Engineer: A lone arginine stands out among the otherwise uncharged residues of this site on a DUF1971 domain-containing protein from Alcaligenaceae. The binder is a nanobody.

The target sequence is: MSEKMRDEPSPPSGQSLPNLTDTLPAGIKPYSVSPVFTPDNLPEALKTAHTVKAGTWGLLKVQSGALRYVRDSVPHAEVVLTAGQQVVIEPQVQHHVAFESPGSFQITFCRADA

The starting nanobody is: AVQLQASGGGFVQPGGSLRLSCAASGFTFSRYVMGWFRQAPGKEREFVSAISPDGGITYYADSVKGRFTISRDNSKNTVYLQMNSLRAEDTATYYCARGRRPTDFIKIQSEPYGVWGQGTQVTVSS

Structure prediction before any mutation:
């Protein structure tokens, strides 16, 4: 999870989460899907502030339980996600996660087709 | 030698079904993500589906979701693609591929796949 990506999101109006979005920009295509993460296999790197690289986006979707997603960069934001809810991980924006209750989530990594 | 042999292609009418198989040899099959790609004449090779090493995670291109099912049998070193409700736009050569290295991450683009089969032709026409 140490990769970074370009940070050009343009969410439409109607988002209810301040400074967080749940929809990827147009033209961003998936290229990799993570394993399902649970409290038992969650990498330590995801539990502390880290970034994905320039050009890389993530779509984090919670399957069960409750997961706190924290945007550590300014402007700071956070949300608790439950089953079926998702959040966009923006390129080069510091973030981390913590389980509020046991469960699972998965990340689809995406990028612009160069 | 590492080898992938795809089979099961053929001619079928729209709405029909085919089951593709890909027999693997020369490596520890159960450690690798396996994928199916396809290439129609005049088009670039495109992702169809992939399956994690233990079979617990599958992923599908939007164009085939609900119609195609990927599966694997690690005891037979074989990955399968069940194709239902076939359409003319599914006409292509279908390739099986192995991930370049062992990983639990599904790879959706072709570059991370390091071993490719010869392909099997699927033709959907009336």
């Amino acid at each position: 999870m140490s990769e970074k990506m370009r940070d050009e999101p343009s969410p439409p109006s109607g988002q209810s989460l301040p400074n967080l979005t749940d929809t990827l920009p147009a033209g961003i295509k998936p290229y990799s899907v993570s394993p399902v993460f649970t409290p038992d296999n969650l990498p330590e790197a995801l539990k502390t502030a880290h970034t994905v690289k320039a050009g890389t986006w993530g779509l984090l979707k919670v399957q069960s339980g409750a997961l706190r997603y924290v945007r550590d960069s300014v402007p700071h934001a956070e949300v608790v996600l439950t089953a079926g809810q998702q959040v966009v991980i923006e390129p080069q924006v510091q973030h981390h996660v913590a389980f509020e209750s046991p469960g699972s989530f998965q990340i689809t990594f995406c990028r612009a087709d160069a | 030698a590492v080898q992938l042999q795809a089979s099961g292609g053929g001619f079928v009418q729209p709405g029909g079904s085919l089951r593709l198989s890909c027999a693997a040899s020369g490596f520890t099959f159960s450690r690798y993500v396996m994928g199916w790609f396809r290439q129609a004449p005049g088009k670039e090779r495109e992702f169809v589906s992939a399956i994690s090493p233990d079979g617990g995670i599958t992923y599908y291109a939007d164009s085939v979701k609900g119609r195609f099912t990927i599966s694997r049998d690690n005891s037979k070193n074989t990955v399968y693609l069940q194709m239902n409700s076939l359409r003319a736009e599914d006409t292509a050569t279908y390739y099986c591929a192995r991930g370049r290295r062992p990983t639990d991450f599904i790879k959706i683009q072709s570059e991370p796949y390091g071993v490719w089969g010869q392909g099997t032709q699927v033709t959907v026409s009336s």

How do they meet?

Analyst: Every structure and binding outcome here is a computational prediction, with nothing measured. The nanobody's CDR3 loop lies along target residues Pro30 to Pro35, pairing backbones with a strand there, and reaches the arginine, Arg111. CDR2 also touches the site. Numbering runs sequentially along each chain, without an antibody scheme.

Engineer: Call the best design so far the baseline. What about swapping the binder's isoleucine 57 to valine?

Analyst: Ile57, in CDR2, only grazes target Val36 and Gln106. The mutant ranks lower and has no reliable pose. Such light contacts don't explain the drop.

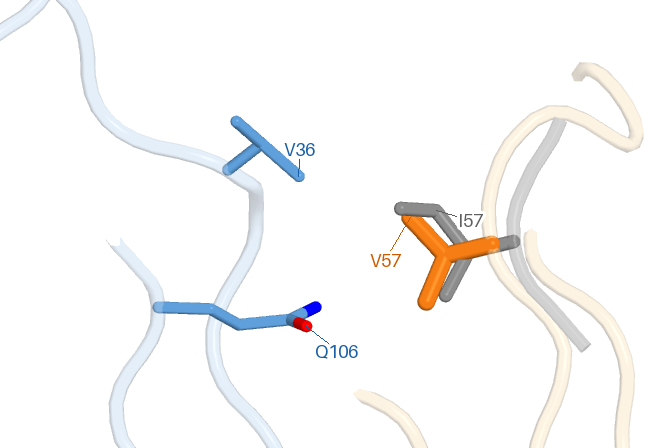
Isoleucine 57 to valine, with the old side chain gray, the new one orange, and target Val36 and Gln106 blue. Dashes in these pictures mark polar contacts in a single prediction; the text goes by what most predictions agree on, which may be fewer bonds.

Engineer: And tyrosine 59 to proline, also in CDR2?

Analyst: Tyr59 rests against target Val33. Computed binding goes down sharply, and the nanobody can't be placed with confidence. Proline removes the aromatic ring and constrains the backbone, and either could be responsible.

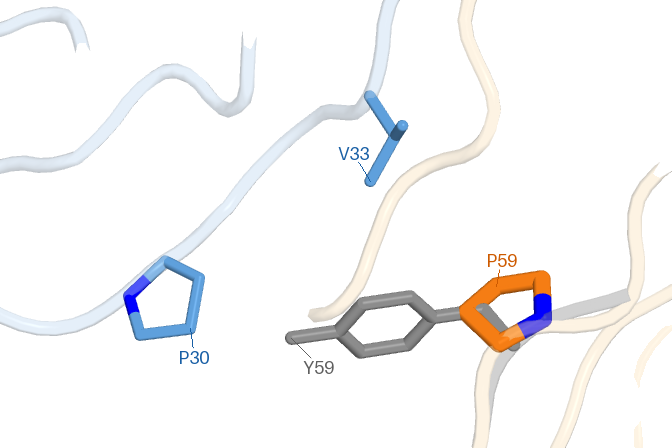
Tyrosine 59 to proline, overlaid on the earlier pose near target Pro30 and Val33.

Engineer: In CDR3, how does isoleucine 106 to phenylalanine fare?

Analyst: The binder's Ile106 hydrogen-bonds through its backbone to target Ser32 and to the backbone of Val33, and also leans on Val33. This mutant ranks far lower, with no dependable pose. A bulky ring may not fit where the chains run so close.

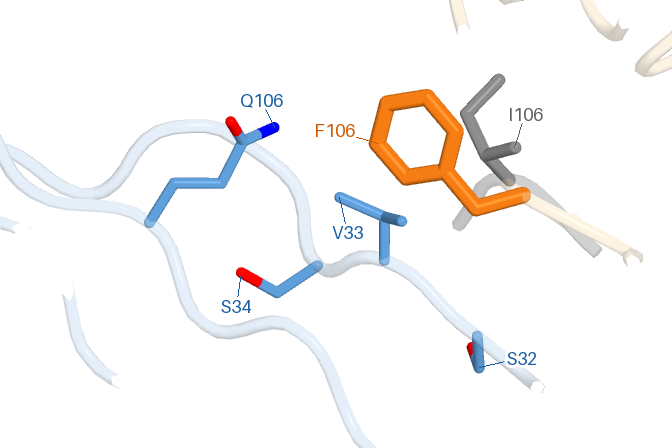
Isoleucine 106 to phenylalanine, overlaid on the earlier pose beside target Ser32, Val33, Ser34 and Gln106.

Engineer: What about its neighbour, phenylalanine 105 to methionine?

Analyst: Phe105 covers Ser34 and Pro35 in the target's loop. Computed binding goes down a long way, and no clear pose emerges. Methionine is hydrophobic too, so the missing feature is probably the flat ring, a common partner for proline.

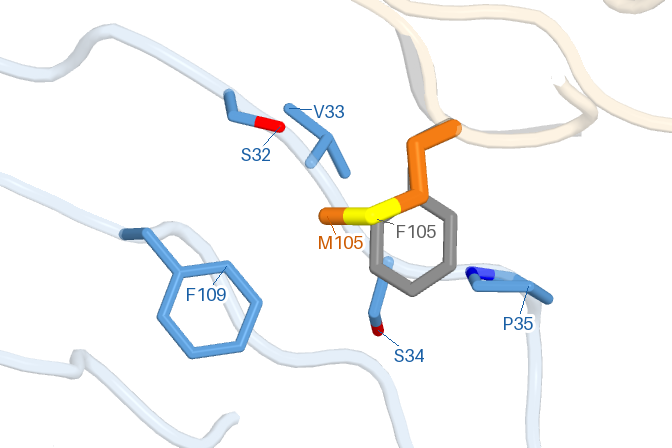
Phenylalanine 105 to methionine, with target Ser32 through Pro35 and Phe109.

Engineer: Further along CDR3, isoleucine 108 to tyrosine?

Analyst: Ile108 sits against target Pro30 and Tyr31 and shares a backbone hydrogen bond with Tyr31. The mutant ranks far lower and its placement is uncertain. The large, rigid ring may crowd the paired backbones.

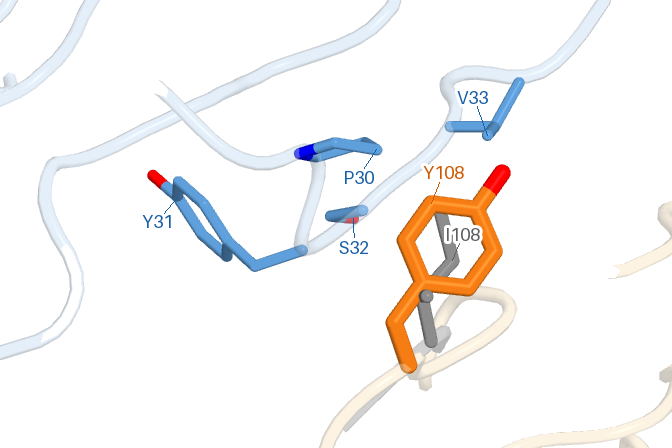
Isoleucine 108 to tyrosine, overlaid on the earlier pose along target Pro30 through Val33.

Engineer: What does glutamine 109 to glutamate do?

Analyst: The binder's Gln109, in CDR3, lies against target Tyr31 and hydrogen-bonds to Arg111. Computed binding goes up greatly, and this mutant becomes the baseline. Glu109 keeps the Tyr31 contact and forms a salt bridge with Arg111. The two side chains have nearly the same shape, so the gain likely comes from placing a negative charge beside the positive arginine.

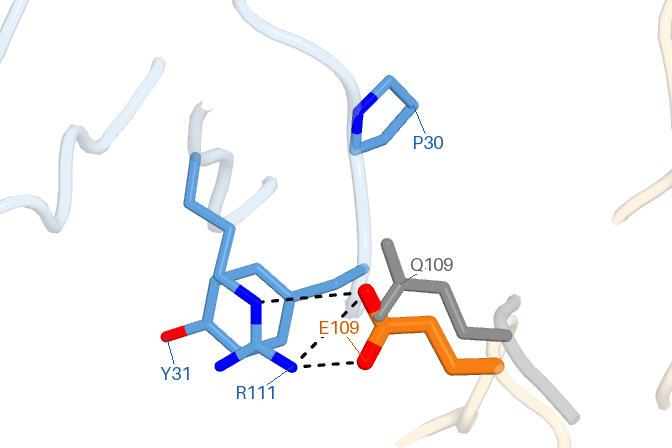
Glutamine 109 to glutamate, with target Pro30, Tyr31 and Arg111.

Engineer: With Glu109 in place, what about the binder's phenylalanine 105 to glycine?

Analyst: In this baseline the ring touches target Phe109 as well as Ser34 and Pro35. The mutant ranks far lower, without a trustworthy pose. Glycine leaves no side chain to cover that patch and may also loosen the loop.

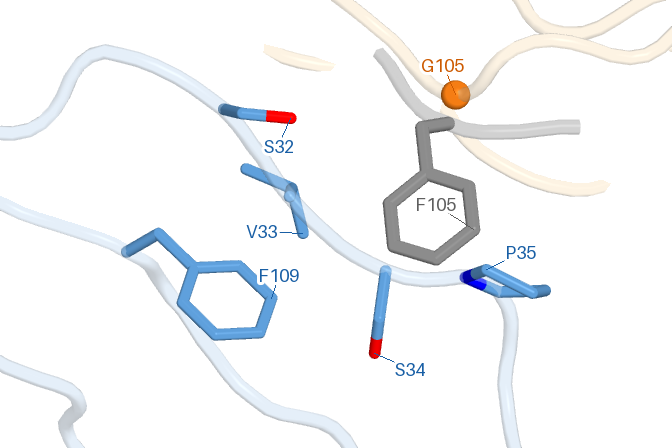
Phenylalanine 105 to glycine, overlaid on the earlier pose near target Ser34, Pro35 and Phe109.

Engineer: Suppose the binder takes two swaps together, tyrosine 59 to phenylalanine and isoleucine 108 to tyrosine?

Analyst: Tyr59 contacts target Val33, while Ile108 contacts Pro30 and Tyr31. Computed binding goes down steeply, and the pose is unresolved. Tyrosine at 108 is damaging by itself in the starting design, which makes it the likelier cause. The effect of Phe59 can't be separated out.

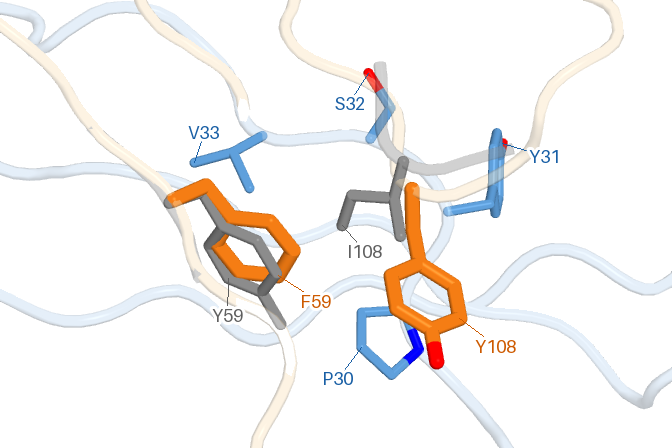
Tyrosine 59 to phenylalanine and isoleucine 108 to tyrosine, overlaid on the earlier pose along target Pro30 through Val33.

Engineer: How about the binder's isoleucine 106 to glutamine?

Analyst: Ile106 has its backbone bonds to target Ser32 and Val33, and nestles against that valine. The swap ranks far lower and yields no convincing pose. A polar amide is probably a poor partner for valine's hydrocarbon side chain.

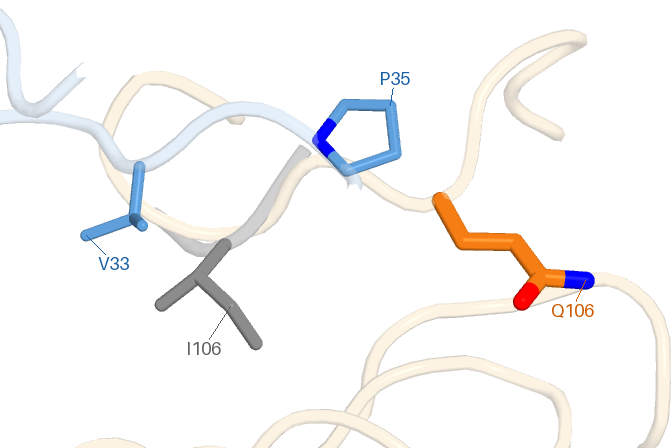
Isoleucine 106 to glutamine, overlaid on the earlier pose by target Val33 and Pro35.

Engineer: And isoleucine 108 to asparagine?

Analyst: That replaces the side chain lying on target Pro30 and Tyr31. Computed binding goes down heavily, with no settled placement. Asparagine is shorter and polar, so it likely gives up hydrophobic contact with those two rings.

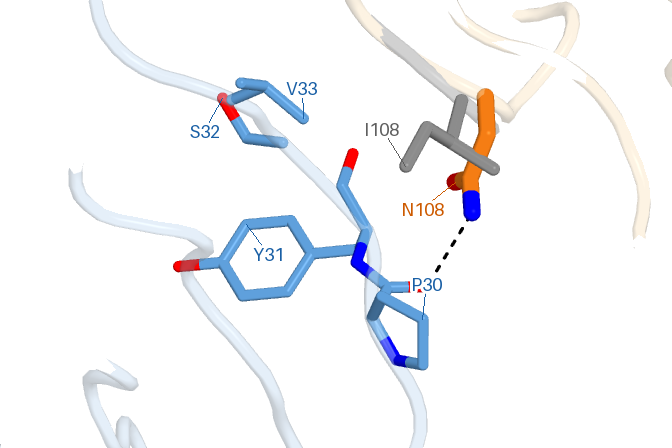
Isoleucine 108 to asparagine, beside target Pro30 through Val33.

Engineer: What happens with the binder's glutamate 109 to arginine?

Analyst: Glu109 touches target Tyr31 and makes the salt bridge to Arg111. The mutant ranks lower. The new arginine lies against both residues, and binder Ile108 picks up target Ser32, but two positive charges now sit close together. Trading attraction for repulsion probably outweighs the added contact.

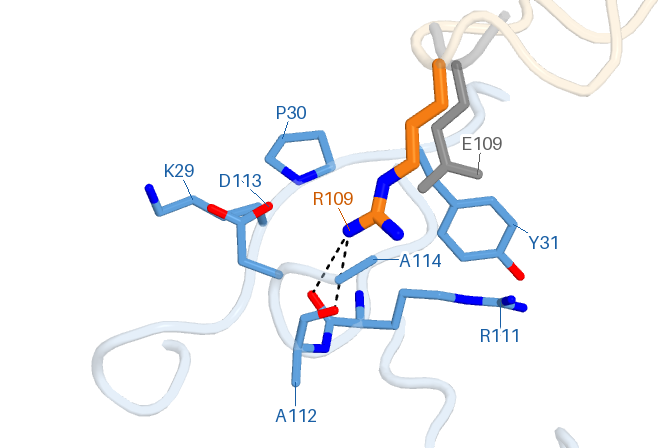
Glutamate 109 to arginine, among target residues including Lys29, Tyr31, Arg111 and Asp113.

Engineer: How does isoleucine 57 to valine behave on the baseline carrying Glu109?

Analyst: Here Ile57 rests on target Val36. Computed binding goes up, so Val57 joins the baseline. The valine only brushes target Val36 and Gln106, which doesn't explain the gain. The same swap ranks lower in the starting design, so its effect seems to depend on the rest of the interface.

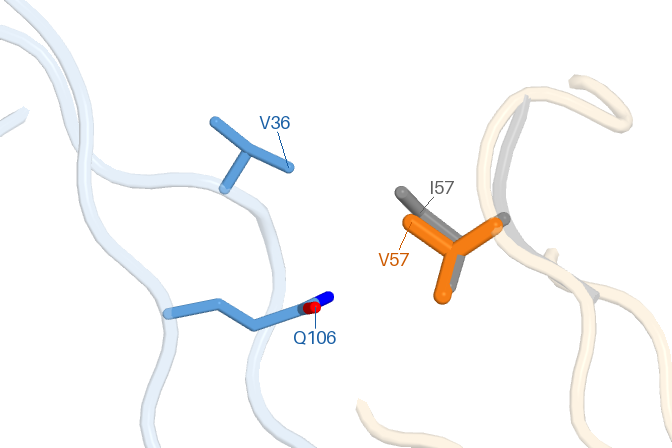
Isoleucine 57 to valine, next to target Val36 and Gln106.

Engineer: At that same position, valine 57 to tryptophan?

Analyst: Val57 has just those glancing contacts with target Val36 and Gln106. Tryptophan ranks lower. It reaches target Val33, Ser34, Pro35 and Gln106, and binder Lys107 gains a hydrogen bond to Ser32. However, binder Phe105 loses target Phe109, and binder Ile106 loses both its Ser32 bond and its packing against Val33. The big ring appears to make its contacts at CDR3's expense.

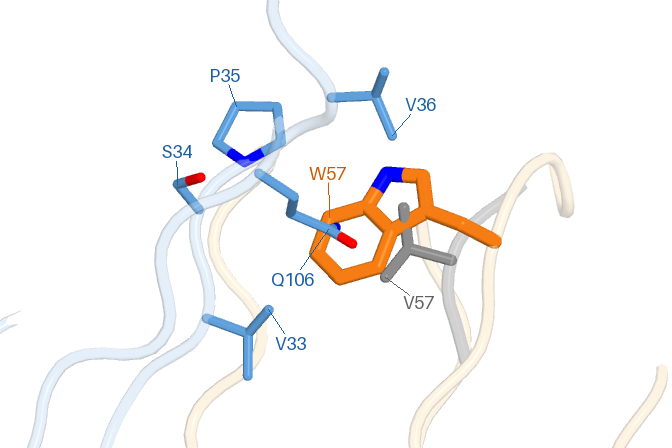
Valine 57 to tryptophan, with target Val33 through Val36 and Gln106.

Engineer: With Val57 retained, what about the binder's isoleucine 106 to glutamine?

Analyst: Ile106 still bonds to target Ser32 and Val33 and leans on the latter. Computed binding again goes down sharply, leaving no reliable pose. Glutamine could make the same backbone bonds in principle, so isoleucine's branched, strand-favoring side chain may be what holds them in position.

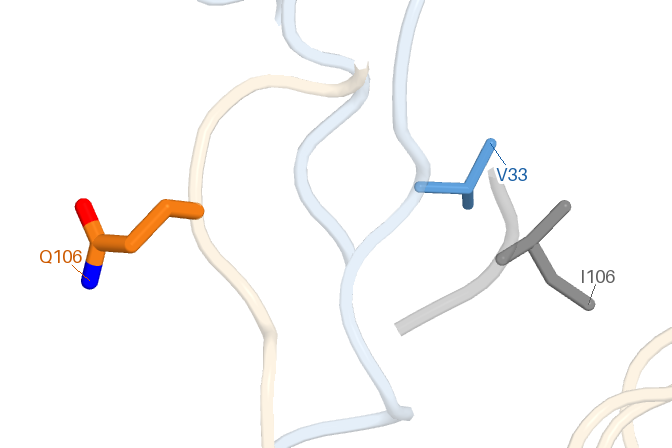
Isoleucine 106 to glutamine, overlaid on the earlier pose at target Val33.

Engineer: And the binder's glutamate 109 to threonine?

Analyst: Glu109 pairs with target Arg111 while lying on Tyr31. This mutant ranks lower. Threonine keeps the Tyr31 contact, and binder Ile108 adds one with target Ser32, but the salt bridge is gone. That suggests the negative charge is useful in itself, beyond simply avoiding repulsion.

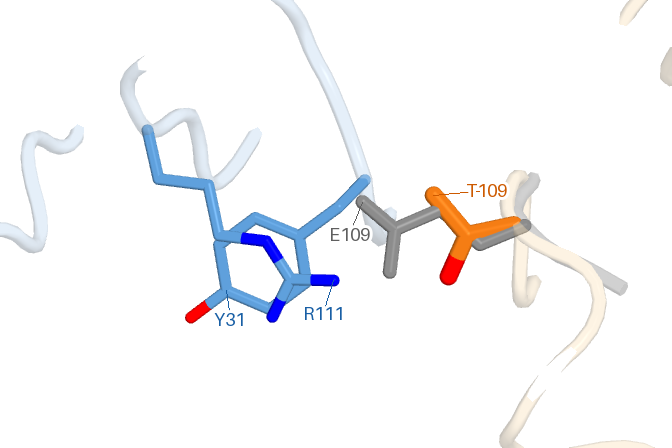
Glutamate 109 to threonine, with target Tyr31 and Arg111.

Engineer: What about phenylalanine 105 to tyrosine together with serine 110 to glutamate, both in CDR3?

Analyst: Phe105 touches target Ser34, Pro35 and Phe109, while Ser110 has no lasting contact with the target. The pair ranks higher, and both swaps enter the baseline. Tyr105 covers the same residues, and Glu110 finds no steady partner either. The contacts don't explain the gain, and neither swap can be credited alone.

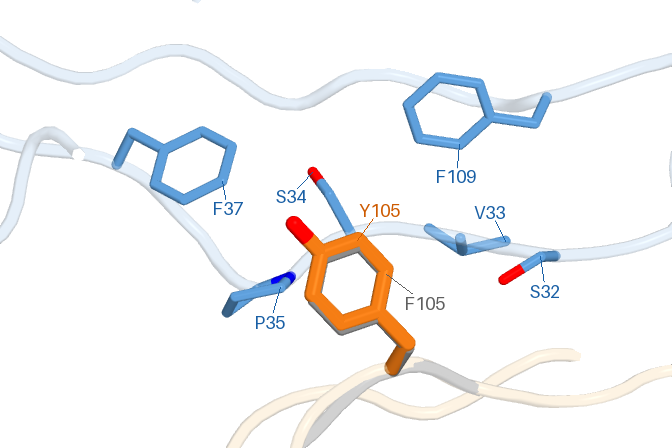
Phenylalanine 105 to tyrosine, with target Ser32 through Pro35, Phe37 and Phe109.

Engineer: From there, how does isoleucine 108 to leucine compare?

Analyst: Ile108 lies on target Pro30 and Tyr31, with its backbone bond to Tyr31. Computed binding is about level, so the baseline keeps isoleucine. Leucine preserves those contacts, although binder Ile106 no longer presses on target Val33. A similarly sized hydrophobic side chain seems to serve as well.

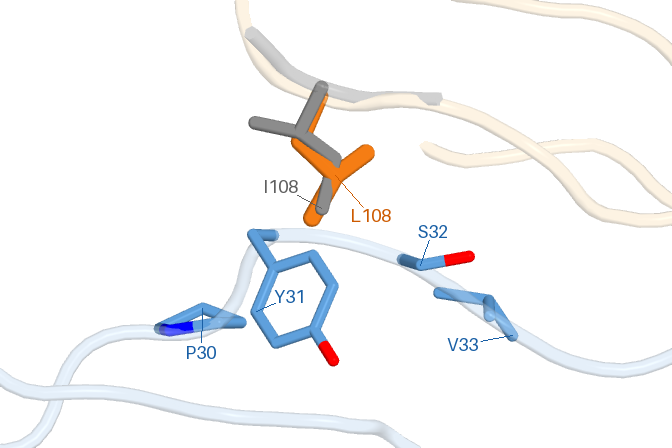
Isoleucine 108 to leucine, along target Pro30 through Val33.

Engineer: What of aspartate 104 to serine combined with isoleucine 106 to arginine, in CDR3?

Analyst: Asp104 touches target Pro35, and Ile106 pairs with the strand at Ser32 and Val33. The mutant ranks far lower and can't be confidently positioned. A long, charged residue at 106 is a plausible cause, given the other swaps there, but losing Asp104 may contribute.

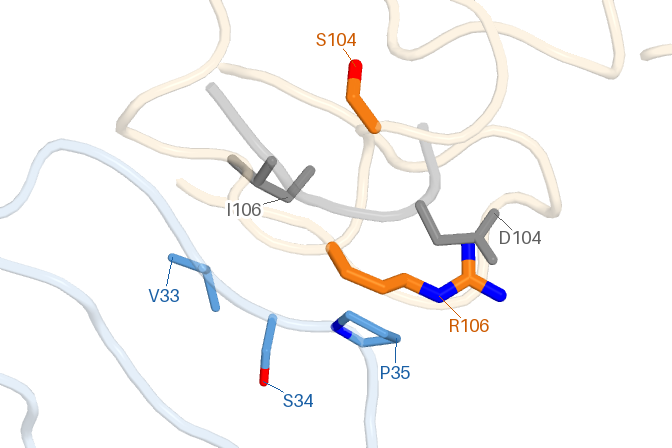
Aspartate 104 to serine and isoleucine 106 to arginine, overlaid on the earlier pose near target Val33, Ser34 and Pro35.

Engineer: And isoleucine 108 to methionine?

Analyst: Ile108 again starts against target Pro30 and Tyr31. The mutant ranks about the same, and isoleucine stays. Methionine keeps both contacts and the backbone bond, and extends to target Ser32 and Val33. The cost of ordering its flexible chain may offset that extra reach.

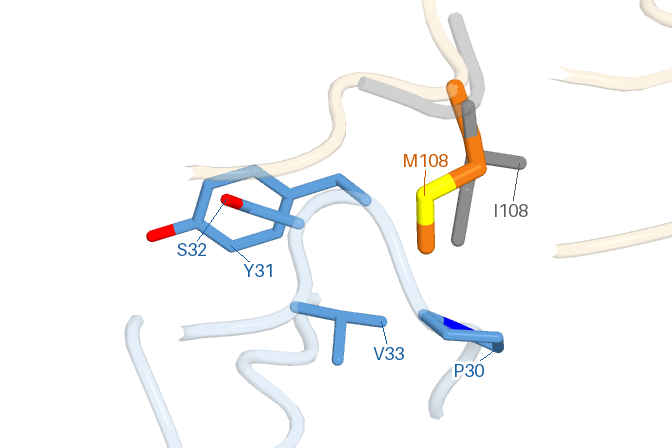
Isoleucine 108 to methionine, along target Pro30 through Val33.

Engineer: Which design ranks highest overall?

Analyst: The one carrying isoleucine 57 to valine, phenylalanine 105 to tyrosine, glutamine 109 to glutamate and serine 110 to glutamate. It ranks far higher than the start, with a confidently predicted interface.

Its sequence is: AVQLQASGGGFVQPGGSLRLSCAASGFTFSRYVMGWFRQAPGKEREFVSAISPDGGVTYYADSVKGRFTISRDNSKNTVYLQMNSLRAEDTATYYCARGRRPTDYIKIEEEPYGVWGQGTQVTVSS

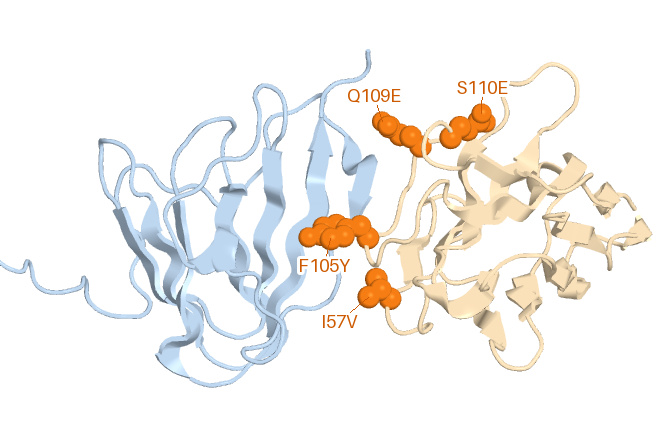
The whole final complex, with the target pale blue, the binder pale orange, and side chains that differ from the start as orange spheres.

Engineer: So what does this target want from a binder?

Analyst: The predictions favor a CDR3 whose positions 106 and 108 pair backbones with target Val33 and Tyr31, followed by glutamate at 109 to meet target Arg111. That charge pair accompanies the largest gain in computed binding. At binder 106 they favor isoleucine. Position 108 accepts isoleucine, leucine or methionine, and 105 suits an aromatic ring over target Ser34, Pro35 and Phe109. In CDR2, they favor keeping Tyr59 against target Val33 and, once Glu109 is present, a modest valine at 57.

On the binder, they argue against proline at 59, methionine or glycine at 105, phenylalanine or glutamine at 106, tyrosine or asparagine at 108, and a neutral or positive residue at 109. They also disfavor tryptophan at 57, where added contact comes with a loosened fit between CDR3 and the target's strand.